# A helical minibinder against a bacterial ABM domain protein

The starting design is a helical minibinder of 84 residues, which rests its second and third helices against a bacterial ABM domain-containing protein. All structures and outcomes here come from computation, and none from measurement.

Target sequence: MIARIWRASATPEGADGYERHFTGAVLPSLRGVAGHRGAYLLRRDADGRVEIEVMTLWDSMDAIRRFAGDDPATAVVEPAARAVLLGYDTTVTHHTVSVSHGDLQ

Starting design: LQFLRDAYKQGKFVEYMRKFLTEQPRIAYEKPGGLSKEFYKVLEKIVDKLEYYQKNEKKLSKEEKEKIASEIISLAEELQSLVQ

Backbone model:
Amino acid sequence: MIARIWRASATPEGADGYERHFTGAVLPSLRGVAGHRGAYLLRRDADGRVEIEVMTLWDSMDAIRRFAGDDPATAVVEPAARAVLLGYDTTVTHHTVSVSHGDLQ
Amino acid sequence: LQFLRDAYKQGKFVEYMRKFLTEQPRIAYEKPGGLSKEFYKVLEKIVDKLEYYQKNEKKLSKEEKEKIASEIISLAEELQSLVQ
Repeated sequence: MIARIWRASATPEGADGYERHFTGAVLPSLRGVAGHRGAYLLRRDADGRVEIEVMTLWDSMDAIRRFAGDDPATAVVEPAARAVLLGYDTTVTHHTVSVSHGDLQ
Repeated sequence: LQFLRDAYKQGKFVEYMRKFLTEQPRIAYEKPGGLSKEFYKVLEKIVDKLEYYQKNEKKLSKEEKEKIASEIISLAEELQSLVQ
């Protein structure tokens, strides 16, 4: 299992806007995608800013390449997301899930 | 969109422009059928110019900043007309 991680920053209002974009556009685009296993939107308050982390879970790098293309480390950030963010990563990182435990909702 | 022109004069252009944009895309992502292809093309132009403005603000002359801000405001007016 591979975790694909992307980070961004926003104002509190911008983070709410990104969450609406994530729920309204990003999650629907992932529904039924082969090898996609789950997605998490994480938020952390940092001195009046909100740090955002998106983690998507995948069966393999091949599944990610089918979704993201031949250069899977490049982040494709839609204009609607760019509009509400103060900053965002232009690349993503891929991590082997070496250990997992628990029943996550 | 006079509040954006006012925000520019107060040195708050990026802040208020981000607020304006946060309010616009909500309609597209909450309704079946969404907003038009033209809306997203205009939105992309806005965010490209705004990111350039933000990244280069300390390097740009007053004249260059005013020109780019004026271009962004014109695109924001176009974007708003596409939502109505």

The binder's Leu21, Leu43, Glu44 and Val47 cover a short target helix carrying Pro79, Ala80, Arg82 and Ala83. Target Arg82 forms salt bridges with the binder's Asp48 and Glu51, and its backbone takes a hydrogen bond from the binder's Arg18. Glu51 also lies against target Tyr88 and hydrogen-bonds to it. On a neighboring target helix, His21 meets the binder's Tyr29, while Arg20 sits close to the binder's like-charged Arg26.

Each round edits the reference, meaning the best design so far. Below, residues belong to the binder unless marked as the target's.

## 1. Position 48

With tyrosine in place of Asp48, predicted binding is far worse than that of the reference. Asp48, on the third helix, forms a salt bridge with target Arg82, whereas the variant has no reliable placement on the target. Losing the charge and adding a bulky ring could each be responsible.

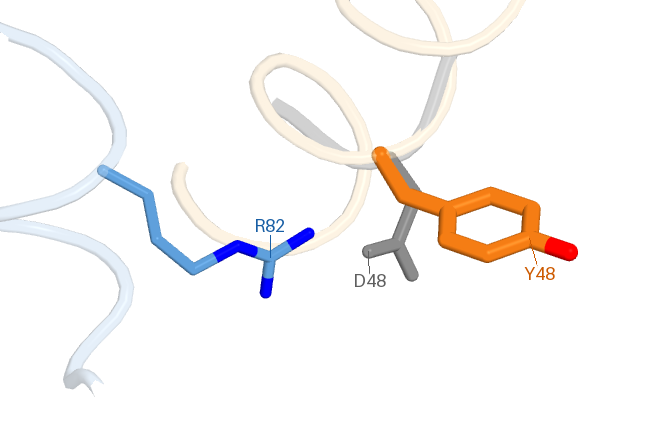
Tyrosine in place of Asp48 near target Arg82, overlaid on the earlier pose, with the old side chain gray, the new one orange and the target blue. Here and below, any dashes link polar atoms that lie close in one sampled model; some don't hold up in repeat predictions, and the text doesn't count them.

## 2. Positions 47 and 51

With isoleucine in place of Val47 and tyrosine in place of Glu51, the binder is expected to grip the target far less well. In the reference, Val47 rests against target Arg82 and Ala83, and Glu51 links target Arg82 and Tyr88. The variant finds no dependable binding position. Both side chains grow, so crowding is plausible, but this round cannot separate their effects.

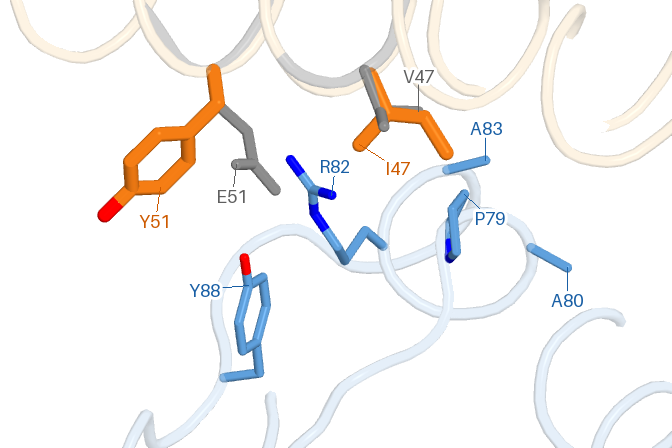
Isoleucine in place of Val47 and tyrosine in place of Glu51, overlaid on the earlier pose beside target Pro79, Arg82, Ala83 and Tyr88.

## 3. Positions 21 and 51

With isoleucine in place of Leu21 and histidine in place of Glu51, the modelled interaction loses a great deal of strength. Isoleucine branches closer to the backbone than the leucine covering target Ala83, and histidine lacks glutamate's charge for target Arg82. Either could matter, and the variant's placement is too uncertain to show new contacts.

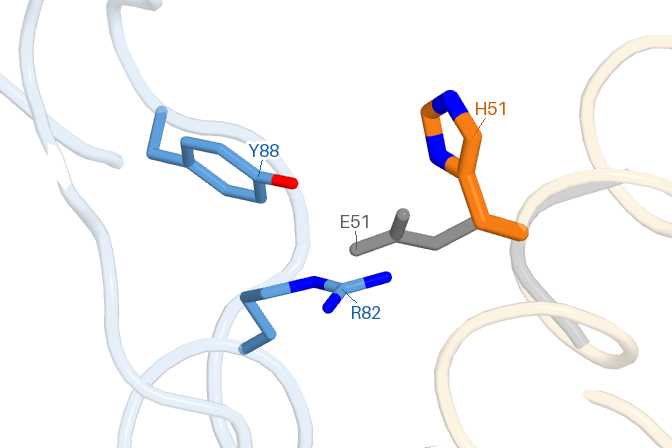
Histidine in place of Glu51, overlaid on the earlier pose beside target Arg82 and Tyr88.

## 4. Position 43

Phenylalanine in place of Leu43 leaves the reference as much the better predicted binder. Leu43 fits against target Pro79 and Ala80, and with the ring no convincing complex emerges. Both side chains are hydrophobic, so size or shape is the likely problem. The starting design remains the reference.

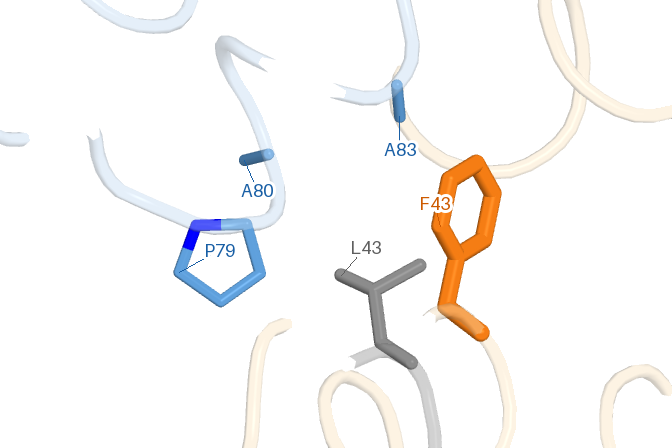
Phenylalanine in place of Leu43, with target Pro79, Ala80 and Ala83.

## 5. Positions 25 and 40

Leucine in place of Pro25, with aspartate in place of Tyr40, has a strongly favorable predicted effect on binding. Pro25, in the second helix, only grazes target Ala80, while leucine settles against it and probably suits the helix better too. Position 40 makes no lasting target contact in either form.

Elsewhere, Arg18 gives up its backbone hydrogen bond and meets target Val84, and Tyr29 reaches target Arg20. The close approach of like charges between Arg26 and target Arg20 disappears, as does the packing of Glu51 against target Tyr88. Leucine is the more obvious contributor, but neither edit is tested alone. Both carry forward in the new reference.

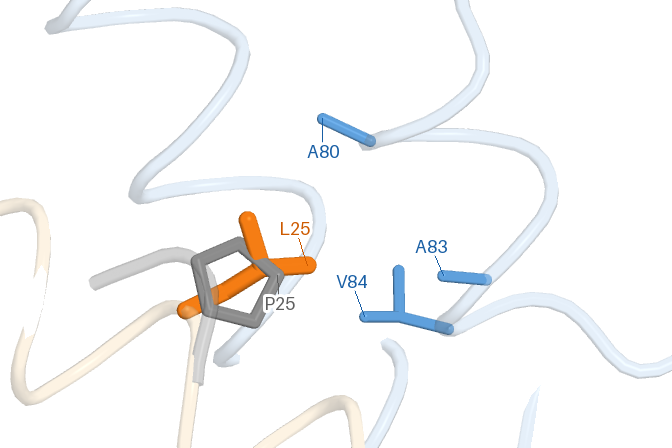
Leucine in place of Pro25, with target Ala80, Ala83 and Val84.

## 6. Positions 44 and 51

With methionine in place of Glu44 and glycine in place of Glu51, predicted affinity worsens. Methionine keeps the contact with target Pro79, but glycine has no side chain to reach target Arg82 or Tyr88. The lost salt bridge and hydrogen bond are a likely cause, although the edit at 44 may contribute.

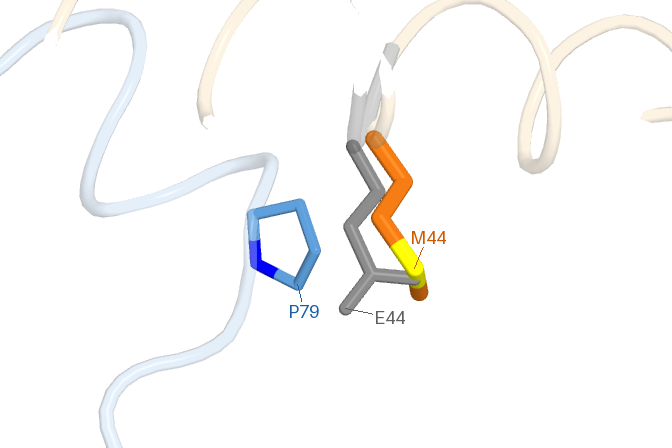
Methionine in place of Glu44, with target Pro79.

## 7. Position 43

Computed binding with methionine in place of Leu43 is far worse than that of the reference. Methionine still touches target Pro79 but trades target Ala80 for Ala83, and Arg18 loses its contacts with target Val84 and Leu86. A longer, unbranched chain seems to seat the binder differently, with effects that reach the second helix.

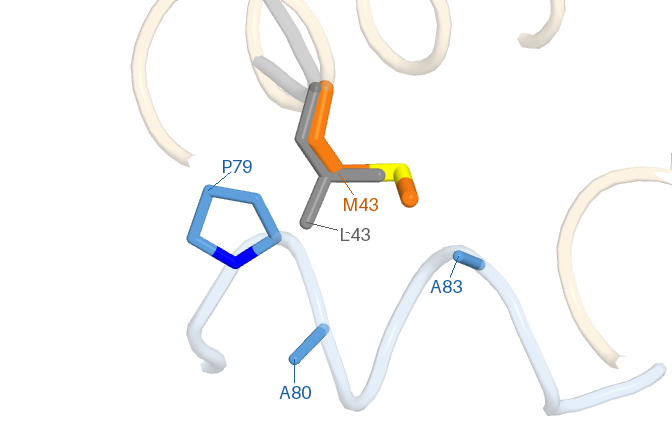
Methionine in place of Leu43, with target Pro79, Ala80 and Ala83.

## 8. Positions 21 and 43

With methionine in place of Leu21 and tyrosine in place of Leu43, the predicted grip is far weaker. The leucines cover target Ala83, Pro79 and Ala80 between them, and the variant cannot be placed with confidence. The result fits the poor showing of a ring at 43 in round 4, though methionine's share is unknown.

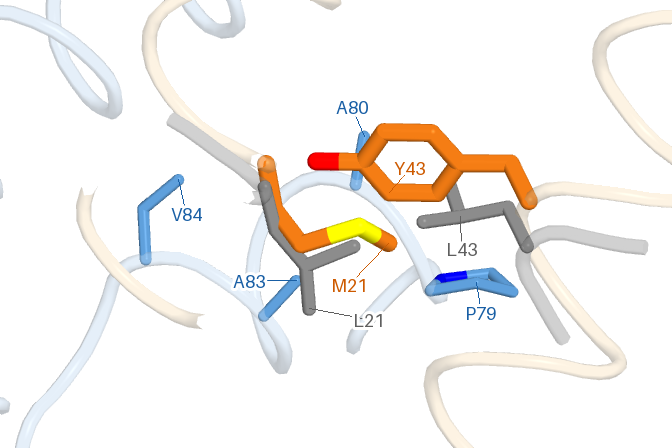
Methionine in place of Leu21 and tyrosine in place of Leu43, with target Pro79, Ala80, Ala83 and Val84.

## 9. Position 22

With isoleucine in place of Thr22, the modelled interaction gains strength over the reference. Threonine, on the second helix, touches target Val84. Isoleucine keeps that contact and extends to target Glu13 and Gly14. Glycine leaves room on a helix surface, and the larger nonpolar side chain probably fills it. This variant becomes the reference.

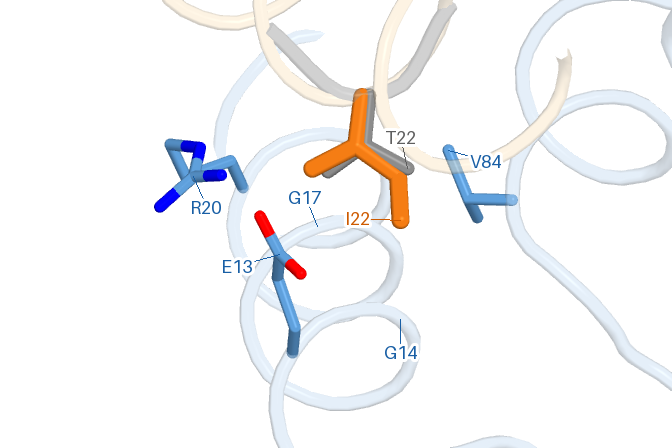
Isoleucine in place of Thr22, with target Glu13, Gly14, Gly17, Arg20 and Val84.

## 10. Position 26

Lysine in place of Arg26 is predicted to match the reference as a binder. Both long, positive side chains lie along target Arg20, which suggests that the contact does not depend on arginine's particular head group. The reference keeps Arg26.

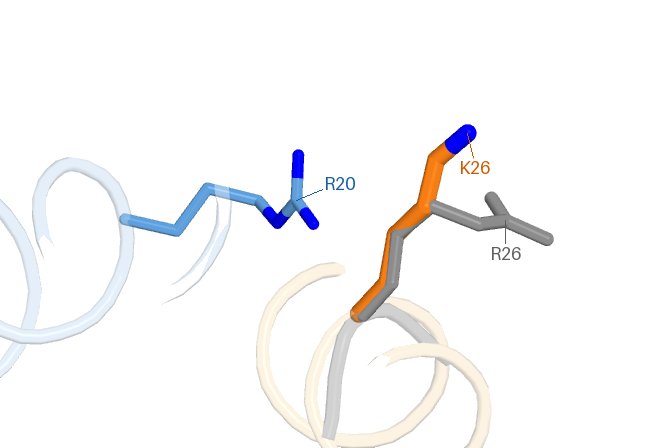
Lysine in place of Arg26, with target Arg20.

## 11. Positions 25 and 51

Threonine in place of Leu25, with leucine in place of Glu51, is computed to be unfavorable for binding. The shorter threonine leaves target Ala80 and merely brushes target Val84. Leucine at 51 cannot make the polar links to target Arg82 and Tyr88. Glu44 picks up a salt bridge with target Arg82, apparently too little to compensate, and either edit could account for the drop.

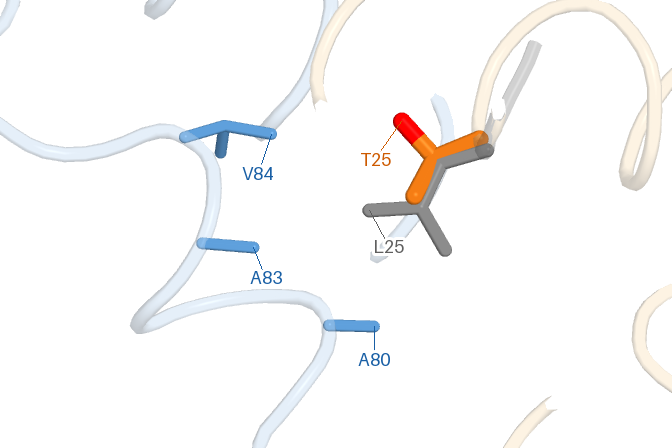
Threonine in place of Leu25, with target Ala80, Ala83 and Val84.

## 12. Positions 14 and 18

With phenylalanine in place of Val14 and tyrosine in place of Arg18, predicted affinity falls sharply. Position 14 stays clear of the target. Arg18 stretches across target Val84 and Leu86, whereas tyrosine meets target Ala83, and Val47 gains a contact with target Pro79. A rigid ring may be unable to follow arginine's path, though an indirect effect from position 14 is possible.

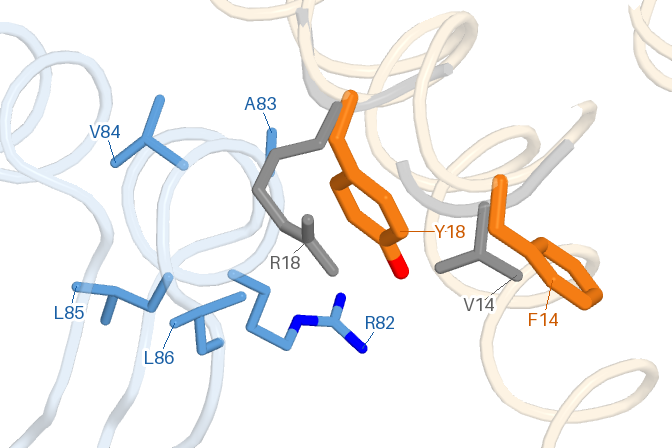
Phenylalanine in place of Val14 and tyrosine in place of Arg18, with target Arg82 through Leu86.

## 13. Positions 19 and 51

With leucine in place of Lys19 and glutamine in place of Glu51, predicted binding is on par with the reference. Lysine's salt bridge with target Glu13 becomes a packing contact, and glutamine hydrogen-bonds to both target Arg82 and Tyr88. Unless the edits offset each other, neither salt bridge is essential, and position 51 may mainly need reach and hydrogen bonding. Neither edit is kept.

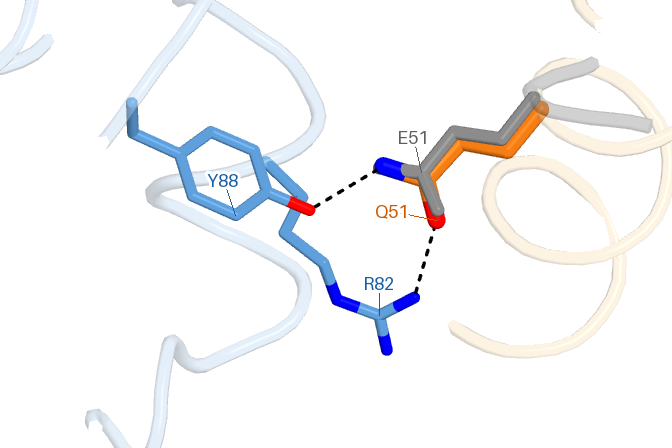
Glutamine in place of Glu51, with target Arg82 and Tyr88.

## 14. Position 47

With isoleucine in place of Val47, this time alone, the binder is expected to hold the target far less well. Isoleucine touches target Arg82 and Ala83 just as valine does, but Arg18 loses target Val84. The contacts hardly explain so large a drop. One possibility is that the extra carbon props apart a close-fitting interface.

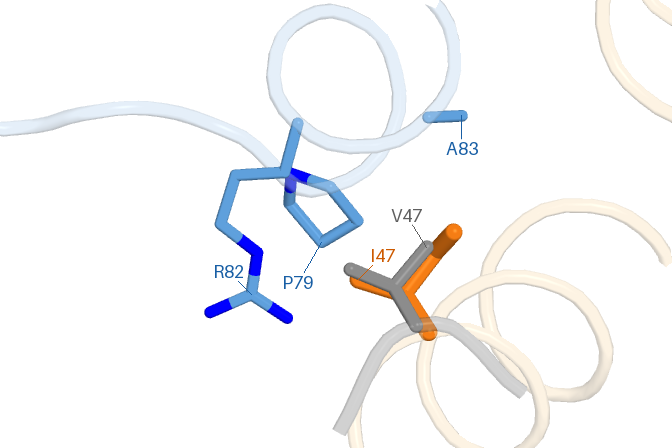
Isoleucine in place of Val47, with target Pro79, Arg82 and Ala83.

## 15. Position 21

With valine in place of Leu21, the modelled interaction loses strength. Valine still meets target Ala83, but Arg18 loses target Leu86, while Tyr29 gains target Ala25 and Val47 gains target Pro79. The shorter side chain may let the binder shift into a less complementary fit despite the added contacts.

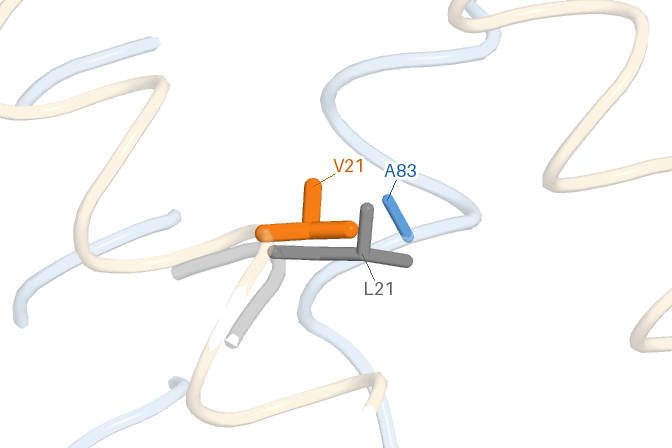
Valine in place of Leu21, with target Ala83.

## 16. Positions 25 and 43

Isoleucine in place of both Leu25 and Leu43 leaves the reference as the better predicted binder. Ile25 holds on to target Ala80, while Ile43 loses it and keeps only target Pro79. The atoms are the same, so the branching of one or both side chains presumably matters.

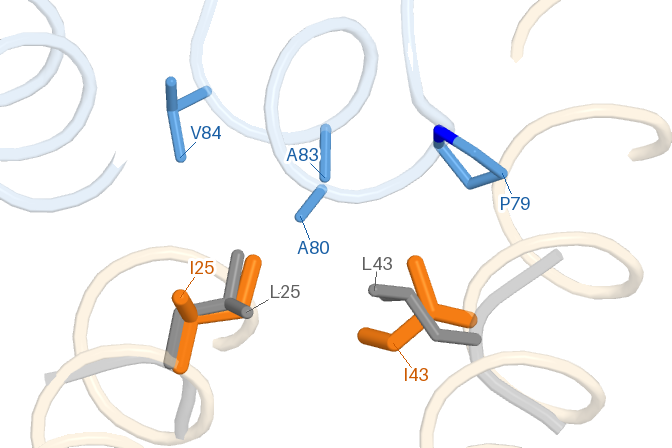
Isoleucine in place of Leu25 and Leu43, with target Pro79, Ala80, Ala83 and Val84.

## 17. Positions 32 and 80

Tyrosine in place of Pro32, with arginine in place of Gln80, is favorable for predicted binding. Neither position, at the end of the second helix and in the fourth respectively, has a persistent target contact before or after. Tyr29 does gain target Ala25, perhaps because removing the nearby proline lets the helix adjust. The contacts do not settle the cause, and both edits pass into the new reference.

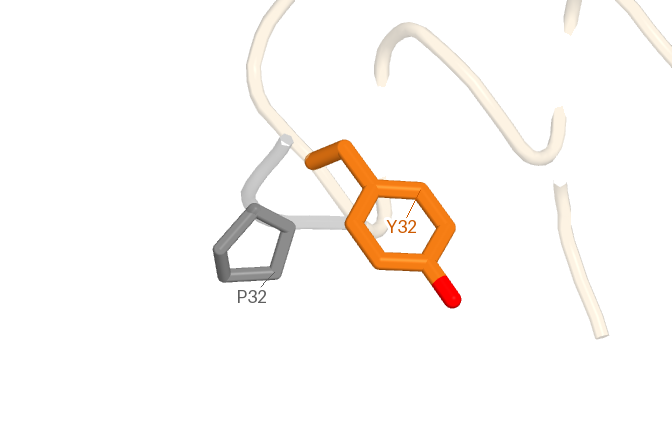
Tyrosine in place of Pro32, with no target residue near enough to draw.

## 18. Positions 18 and 47

With tyrosine in place of Arg18 and leucine in place of Val47, computed affinity worsens greatly. Tyrosine again exchanges target Val84 and Leu86 for Ala83, and leucine adds target Pro79 to valine's contacts. Glu44 gains a salt bridge with target Arg82, but Ile22 loses target Gly14 and Glu51 its hydrogen bond to target Tyr88. Added bulk at either position may displace the binder.

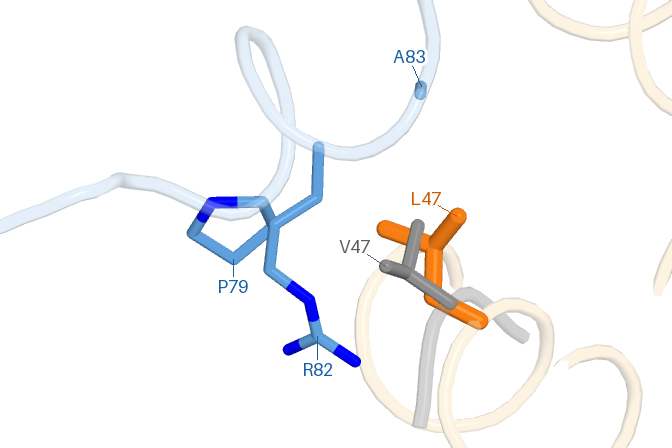
Leucine in place of Val47, with target Pro79, Arg82 and Ala83.

## 19. Positions 26 and 43

With glutamate in place of Arg26 and histidine in place of Leu43, predicted binding is far worse than that of the reference. No trustworthy complex forms. Glutamate could in principle pair with target Arg20, which Arg26 lies against, but histidine brings a polar ring to target Pro79 and Ala80. Earlier results at 43 make histidine the likelier cause, and glutamate's own effect remains unknown.

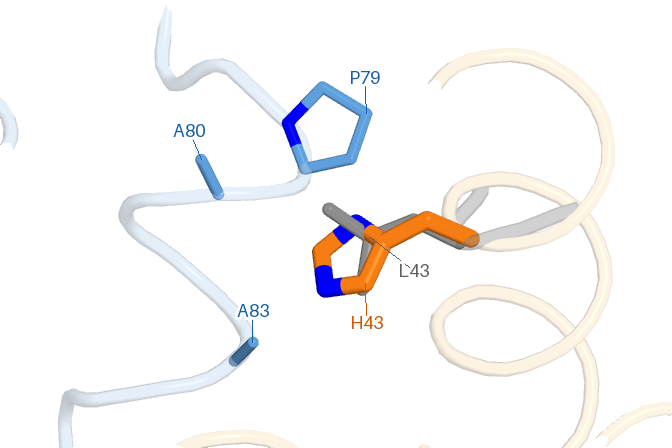
Histidine in place of Leu43, with target Pro79, Ala80 and Ala83.

## The final design

The best design is the reference from round 17, which is predicted to bind far better than the start, with a confidently modelled interface. It carries Ile22, Leu25, Tyr32, Asp40 and Arg80.

Final design: LQFLRDAYKQGKFVEYMRKFLIEQLRIAYEKYGGLSKEFDKVLEKIVDKLEYYQKNEKKLSKEEKEKIASEIISLAEELRSLVQ

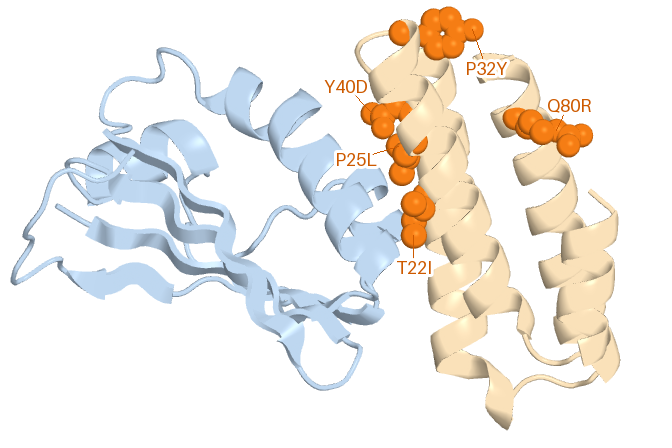
The final complex, with the target pale blue, the binder pale orange and side chains that differ from the start as orange spheres.

## What the target wants

The predictions favor closely fitted aliphatic side chains over the target helix from Pro79 to Val84: leucine at binder positions 21, 25 and 43, and valine at 47. At 21, 43 and 47, even a conservative edit made alone lowers predicted binding. Isoleucine at 22 extends this surface to target Glu13 and Gly14.

Around that core, they favor aspartate at 48 for target Arg82, and glutamate or perhaps glutamine at 51 to link target Arg82 and Tyr88. Arginine at 18 spans target Val84 and Leu86, and either arginine or lysine serves at 26. In the final model, Tyr29 lies across target Arg20, His21, Gly24 and Ala25 and hydrogen-bonds to His21, though no edit tests it.

The predictions argue against rings at 43 and 48 and extra bulk at 47. On the evidence of paired edits only, they also disfavor tyrosine at 18 and side chains at 51 that give up its polar links.